Interviewer: A histidine stands out on a helix of our target, an ESX-1 secretion-associated protein from Actinomycetes, right where a nanobody is modelled to sit.

The target is: MSLTLTDQDKSTLRTAAYGAVSLLAAATDSPHRVATQGSIALASATGPIGHVLAAKSGDINLYGKTVAELADQVLPALTASVALLGPDADDFRTTIQVAIEAATQGQDSPVLAEMSRKITAALS

The starting nanobody is: QVQLVESGGGLVQPGGSLRLSCVDSRSISSLDFRNWYRQAPGKERELVAALILNSIPYYADSVKGRFTISRDNAKNTVYLQMRDLKPEDTAVYYCNLGSLLRPGDDPWGQGTQVTVSS

Co-folded model of the target and the binder:
Amino acid sequence: MSLTLTDQDKSTLRTAAYGAVSLLAAATDSPHRVATQGSIALASATGPIGHVLAAKSGDINLYGKTVAELADQVLPALTASVALLGPDADDFRTTIQVAIEAATQGQDSPVLAEMSRKITAALS
Amino acid sequence: QVQLVESGGGLVQPGGSLRLSCVDSRSISSLDFRNWYRQAPGKERELVAALILNSIPYYADSVKGRFTISRDNAKNTVYLQMRDLKPEDTAVYYCNLGSLLRPGDDPWGQGTQVTVSS
């Protein structure tokens, strides 16, 4: 890893990643299953970014009373995570895409697909 | 040990109301998913309502507009307010806890019976 991550950087990464899983859960009629499968995928990630995401920490700051409010928090956090990682961002993008696939497996929902596209766009 | 206790079920006439409670022995976290499921005899357990991240409500289409999920964090309690009850709402109702930080550690309550009949 070419950058040393501060505690705040790690909090930003965890908030963005678990926030993305939460957005998917809020966009489905199976929120418990989606949240569980997505979180397992994040916790199973390997490598330097995977170790940051697998750490069980109380520094995840997710809030919002609606899906729209949650998206307004999470989508910018994903973009900020890519920016702070710079050359290491591809590992983070791949980790999030694996979690999306795990969370959405076996579902063919236009709403879920659109949320997945928004998350992917935020990572670019 | 995690203990989830449902209460508030009973026998009620069609059009009636009940309020279910689910008390958790632990403090409710902002990263929790609080779920109400129901299971009628001979049917699979189905999700009825959820409180996503302890804040965002979800309702199954069959109960939307009739049921309201809410919480009282000071009492570690999640409520399901049921109005305009119908015979097809007859089931055992279960609460369940999910967590982003402990996926797969999903404690369930014992259930509370709701019976809607004439």

Numbering runs sequentially along each chain, without an antibody scheme. What does the starting interface look like?

Designer: Every structure and outcome here is computed, and none rests on a binding measurement. That histidine, target H32, hydrogen-bonds to binder D106 in CDR3. The binder's CDR1 and CDR2 lay mostly hydrophobic side chains against target residues including A25, P31, L62 and L70. Each round is compared with the baseline, the best design so far.

Interviewer: What does L53->N do in the binder's CDR2?

Designer: It comes out ahead in the prediction and enters the baseline. The leucine rests against target S22, L62 and L70. Asparagine gives up L70, keeps L62 and hydrogen-bonds to S22, whose hydroxyl plausibly suits an amide. Binder S30 also gains packing and a backbone hydrogen bond at target L62.

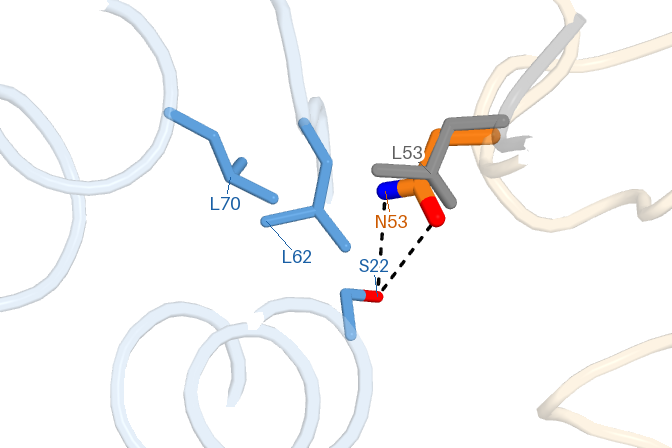
L53->N beside target S22, L62 and L70, with the old side chain gray, the new one orange and target residues blue. Dashes in these pictures mark polar contacts in a single prediction; only those that persist from model to model count as bonds in the text.

Interviewer: How about P103->N with G104->Y in CDR3?

Designer: The pair is predicted to destabilize the complex and is dropped. Binder P103 lies against target T36, S39 and I40, and G104 grazes T36, but neither replacement keeps a stable contact. Binder N35, N96 and D106 also lose interactions with target H32. Proline's rigidity may help shape the loop, though this round cannot separate the two changes.

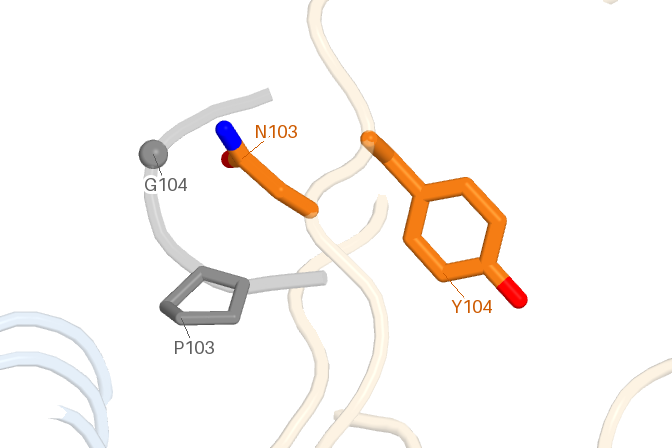
P103->N and G104->Y, with the old binder laid onto the new pose and no target residue close enough to draw.

Interviewer: And S55->V with Y58->N in CDR2?

Designer: That falls far behind in the prediction, so the baseline stays. Binder position 55 only skims target G64 and K65 either way. Binder Y58, however, covers target D29 and P31 and hydrogen-bonds to the D29 backbone, whereas the shorter asparagine merely brushes target A26 and T28. Losing tyrosine's ring and reach is the likelier cost.

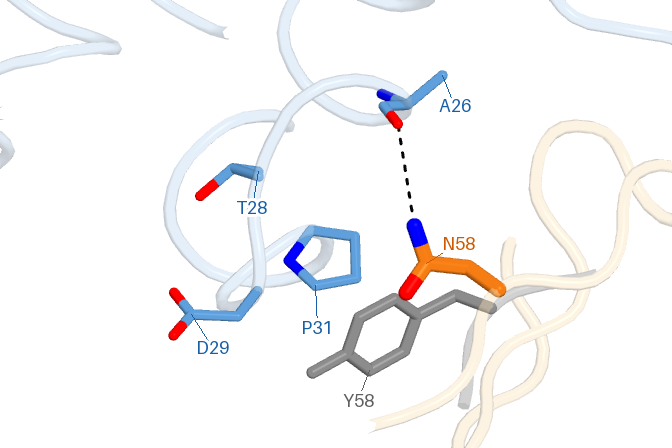
Y58->N with target A26, T28, D29 and P31.

Interviewer: What happens with L31->I in CDR1?

Designer: The prediction is about level, and leucine stays. It touches target I60 and L62, while isoleucine touches only I60. This hydrophobic spot apparently tolerates different branching.

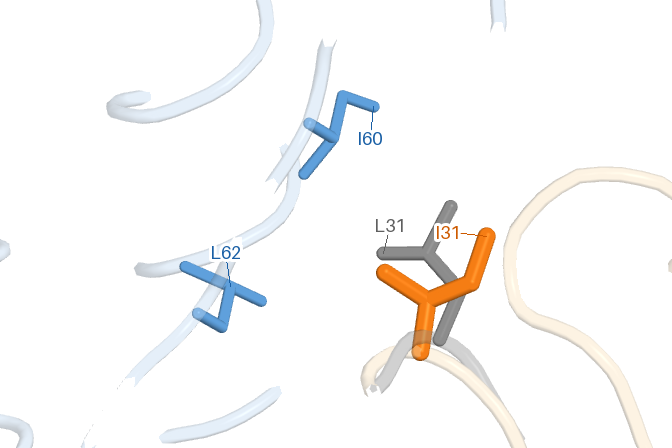
L31->I with target I60 and L62.

Interviewer: What about I56->Y in CDR2 with L100->W in CDR3?

Designer: Together they are predicted to destabilize the complex greatly, and neither is kept. Binder I56 nestles against target G64 through V67 and L70. Binder L100 meets target Y18, V21 and A35, and its backbone hydrogen-bonds to target S39. The variant cannot be placed reliably. Large aromatic rings may crowd either spot, or both.

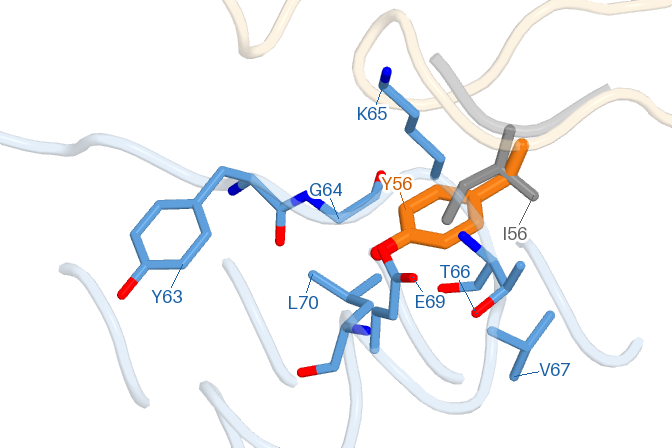
I56->Y, with the variant laid onto the earlier pose beside target Y63, G64, K65, T66, V67, E69 and L70.

Interviewer: How do S55->R in CDR2 and G98->L in CDR3 fare?

Designer: They are predicted to stabilize the complex, and both join the baseline. Where serine hardly reaches the target, arginine leans on target Y63, despite the like charge of target K65 nearby. Where glycine only grazes target H32, leucine supplies a nonpolar side chain against target H32 and A35. Either could help by filling empty space. Elsewhere, binder S30, L31 and Y37 gain contacts, while F33, N35 and I56 lose some.

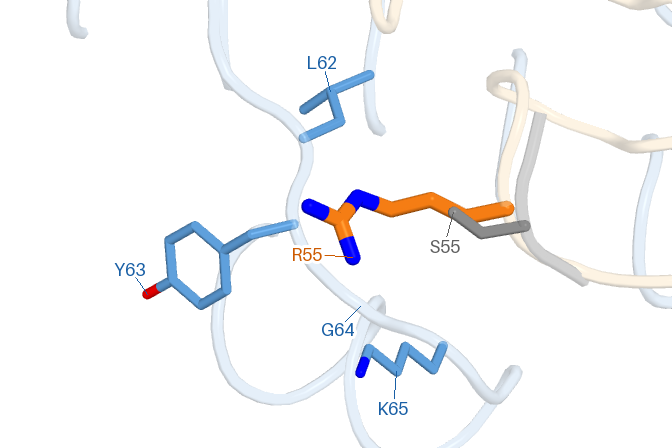
S55->R with target L62, Y63, G64 and K65.

Interviewer: Where does F33->L in CDR1 with I56->S land?

Designer: Far behind in the prediction, leaving the baseline as it is. Binder F33 covers target A25 and A35, and binder I56 sits against target K65, T66 and L70. Both replacements offer less hydrophobic surface, which may be the cause, but the variant's placement is too uncertain to read new contacts.

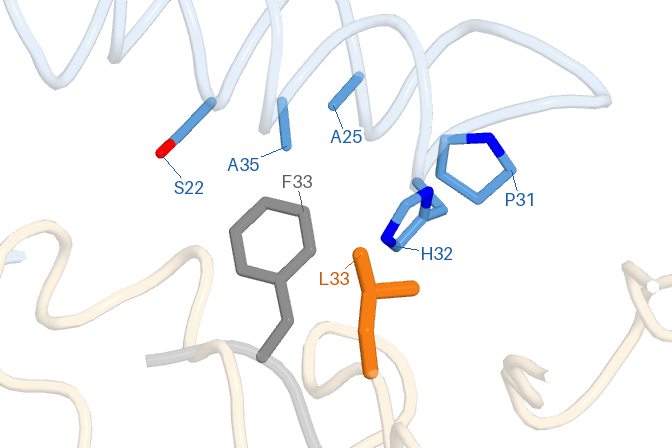
F33->L with target S22, A25, P31, H32 and A35.

Interviewer: And I56->K with D106->E?

Designer: A large destabilization is predicted, so both are discarded. The binder shifts to another pose, where neither new residue holds a contact. Binder D106 only brushes target H32 and T36 in this baseline, so I suspect the charged lysine more, since it replaces isoleucine's packing beside the positive target K65. That remains an inference.

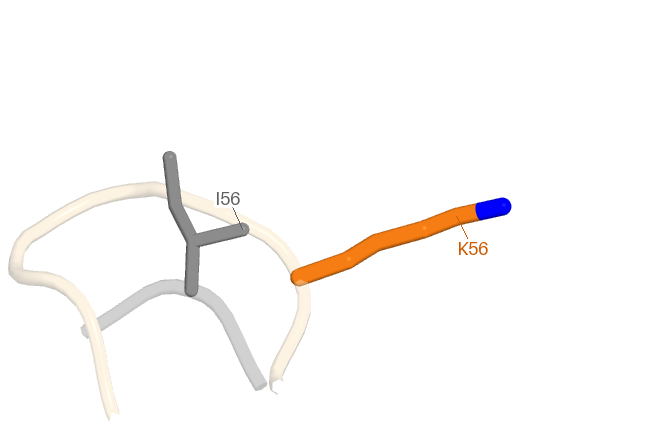
I56->K, with the old binder laid onto the new pose and no target residue near enough to show.

Interviewer: What comes of S30->K in CDR1 with Y58->L?

Designer: This pair comes out far behind in the prediction and is not carried forward. Binder S30 hydrogen-bonds to the backbone of target I60 and L62, while lysine bonds to target N61 instead. Leucine at 58 touches target A26, abandoning tyrosine's hold on target D29 and P31. Binder Y37 also loses target H32, and gains at binder R55 and L100 apparently fail to compensate. Both changes remove hydrogen bonds to the target backbone, so either could be costly.

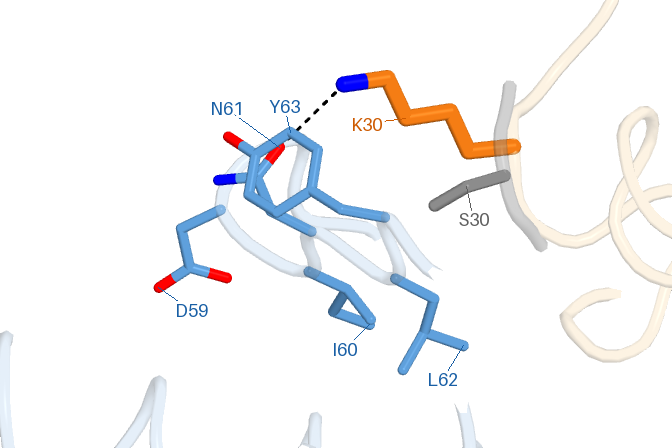
S30->K with target D59, I60, N61, L62 and Y63.

Interviewer: How does F33->Y with R55->K compare?

Designer: It is roughly even in the prediction, and the baseline holds. Tyrosine keeps the ring against target A25 and A35 and adds a hydrogen bond to target S22. Lysine rests on target Y63 as arginine does. Both preserve the basic chemistry, and the added bond brings the pair no evident advantage.

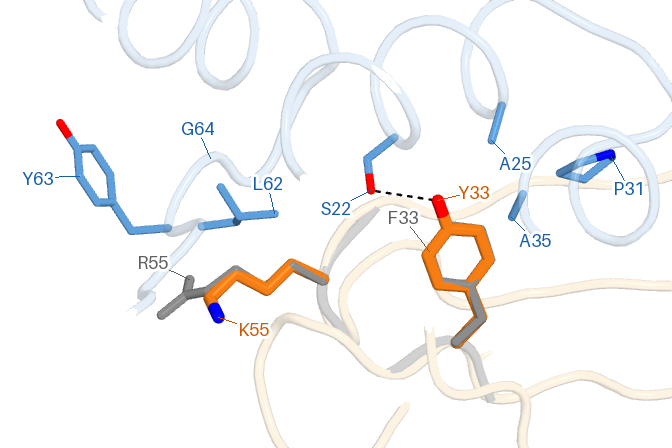
F33->Y and R55->K with target S22, A25, P31, A35, L62, Y63 and G64.

Interviewer: What about I28->S in CDR1 with G104->R?

Designer: The prediction puts this pair ahead, making it the new baseline. Binder position 28 has no lasting target contact before or after. Arginine at 104 reaches target I40, which glycine does not, perhaps using the nonpolar stretch of its long side chain. Binder F33 regains target P31, binder N35 regains target H32, and binder L98 adds target T36. Arginine is the more visible explanation, but serine could contribute indirectly.

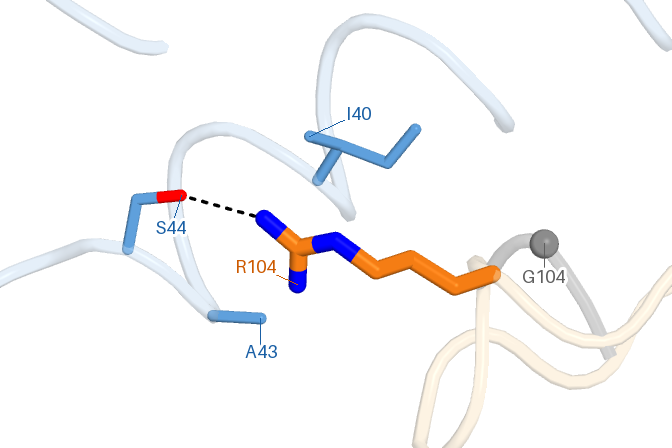
G104->R with target I40, A43 and S44.

Interviewer: And N53->L with L98->F?

Designer: Predicted stability is about unchanged, so neither is adopted. Leucine at 53 recovers target L70 but gives up the hydrogen bond to target S22. Phenylalanine at 98 covers the same target H32, A35 and T36 as leucine. Binder S30 loses its bonds to the target backbone, while binder R55, L100 and L101 gain contacts, so gains and losses may cancel.

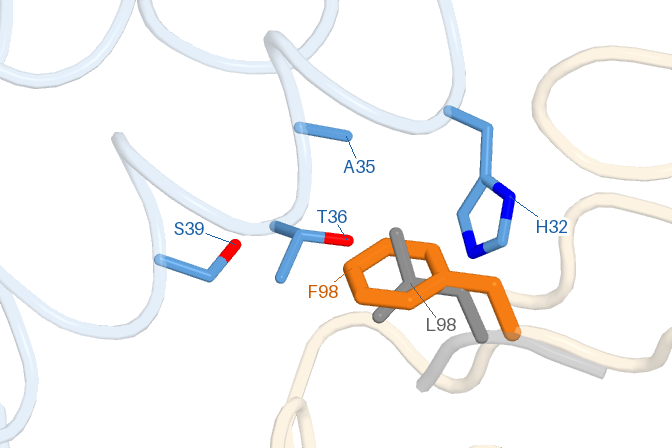
L98->F with target H32, A35, T36 and S39.

Interviewer: What is the effect of F33->A with Y58->F?

Designer: They are predicted to destabilize the complex severely, and the baseline stands. Alanine removes the ring lying on target A25, P31 and A35. Phenylalanine at 58 lacks the hydroxyl for bonding to the backbone of target D29. No dependable pose emerges, and either loss might be responsible.

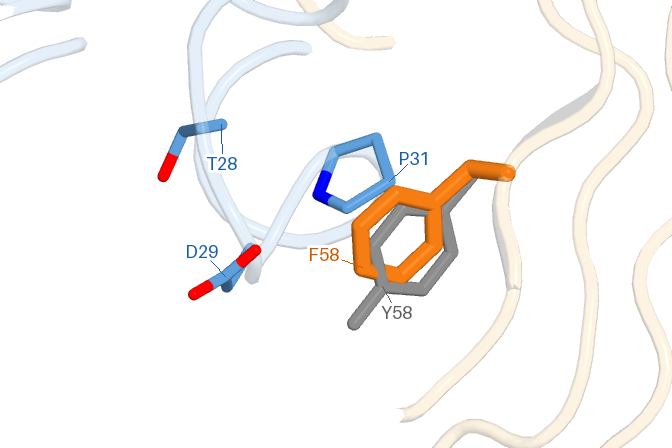
Y58->F, with the variant laid onto the earlier pose beside target T28, D29 and P31.

Interviewer: How does A50->Q in CDR2 do?

Designer: On its own it comes out far behind in the prediction, so alanine stays. Alanine just grazes target P31. Glutamine presses against it, but binder F33 and I52 lose that proline, and binder N35 loses target H32. The longer side chain seems to make its contact by displacing its neighbours.

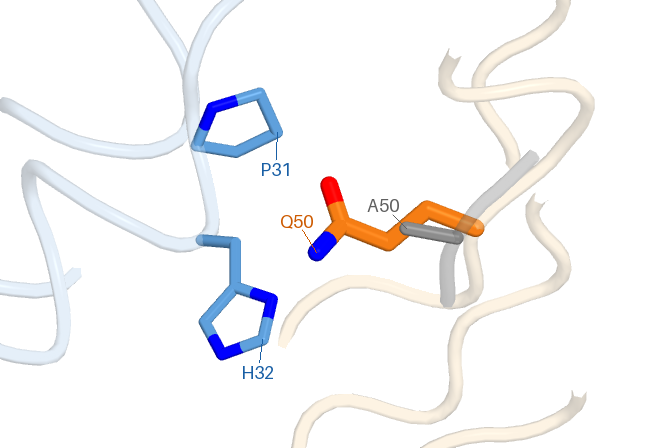
A50->Q with target P31 and H32.

Interviewer: And N96->Q in CDR3?

Designer: It is predicted to destabilize the complex and is set aside. Both amides hydrogen-bond to target H32. With glutamine, binder L100 gains target V21, but binder F33, N35 and L98 lose target P31, H32 and T36, respectively. Keeping the bond with a longer side chain may nudge the surrounding surfaces apart.

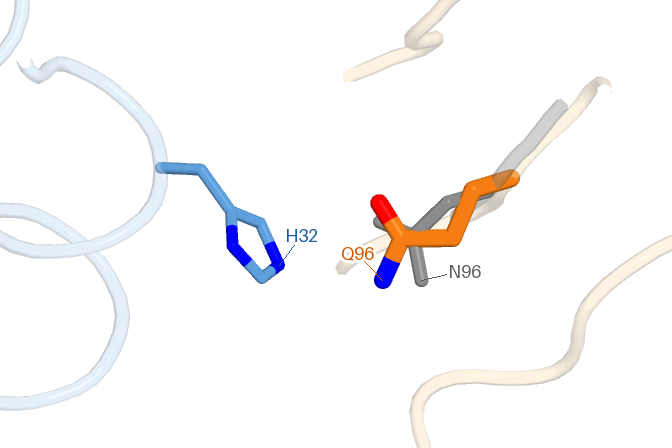
N96->Q with target H32.

Interviewer: Which design is best overall?

Designer: The one carrying I28->S, L53->N, S55->R, G98->L and G104->R. It comes out far ahead of the start in the prediction, with a confidently modelled interface.

Its sequence is: QVQLVESGGGLVQPGGSLRLSCVDSRSSSSLDFRNWYRQAPGKERELVAALINNRIPYYADSVKGRFTISRDNAKNTVYLQMRDLKPEDTAVYYCNLLSLLRPRDDPWGQGTQVTVSS

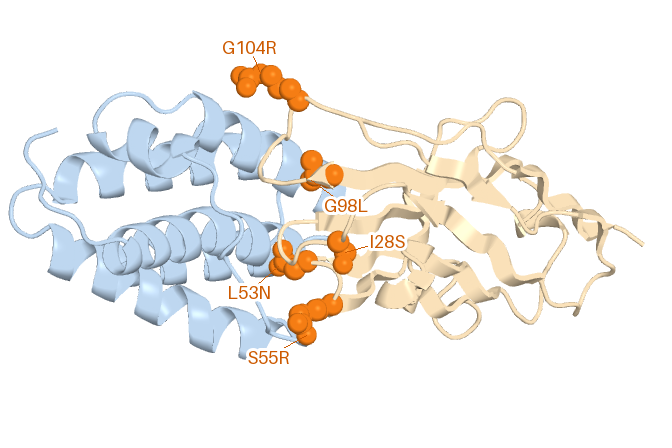
The whole final complex, with the target pale blue, the binder pale orange and side chains that differ from the start as orange spheres.

Interviewer: So what does this target want from a binder?

Designer: The predictions favor a close fit around target P31 and H32. On the binder, that means an aromatic ring at 33, tyrosine at 58, a small residue at 50, the shorter amide at 96 and a hydrophobic side chain at 98.

Along the target stretch from I60 to L70, they favor binder serine at 30 for backbone hydrogen bonds, aliphatic residues at 31 and 56, and a long side chain such as arginine at 55. Nearby, asparagine at 53 suits target S22. In CDR3, they favor keeping L100 against target Y18, with P103 and R104 against target I40.

The clearest things to avoid are the longer glutamines at binder 50 and 96, each predicted to hurt on its own. The predictions also disfavor removing the ring at 33 or replacing S30, I56, Y58, L100 or P103, though that evidence comes from paired changes and is less certain for any single position.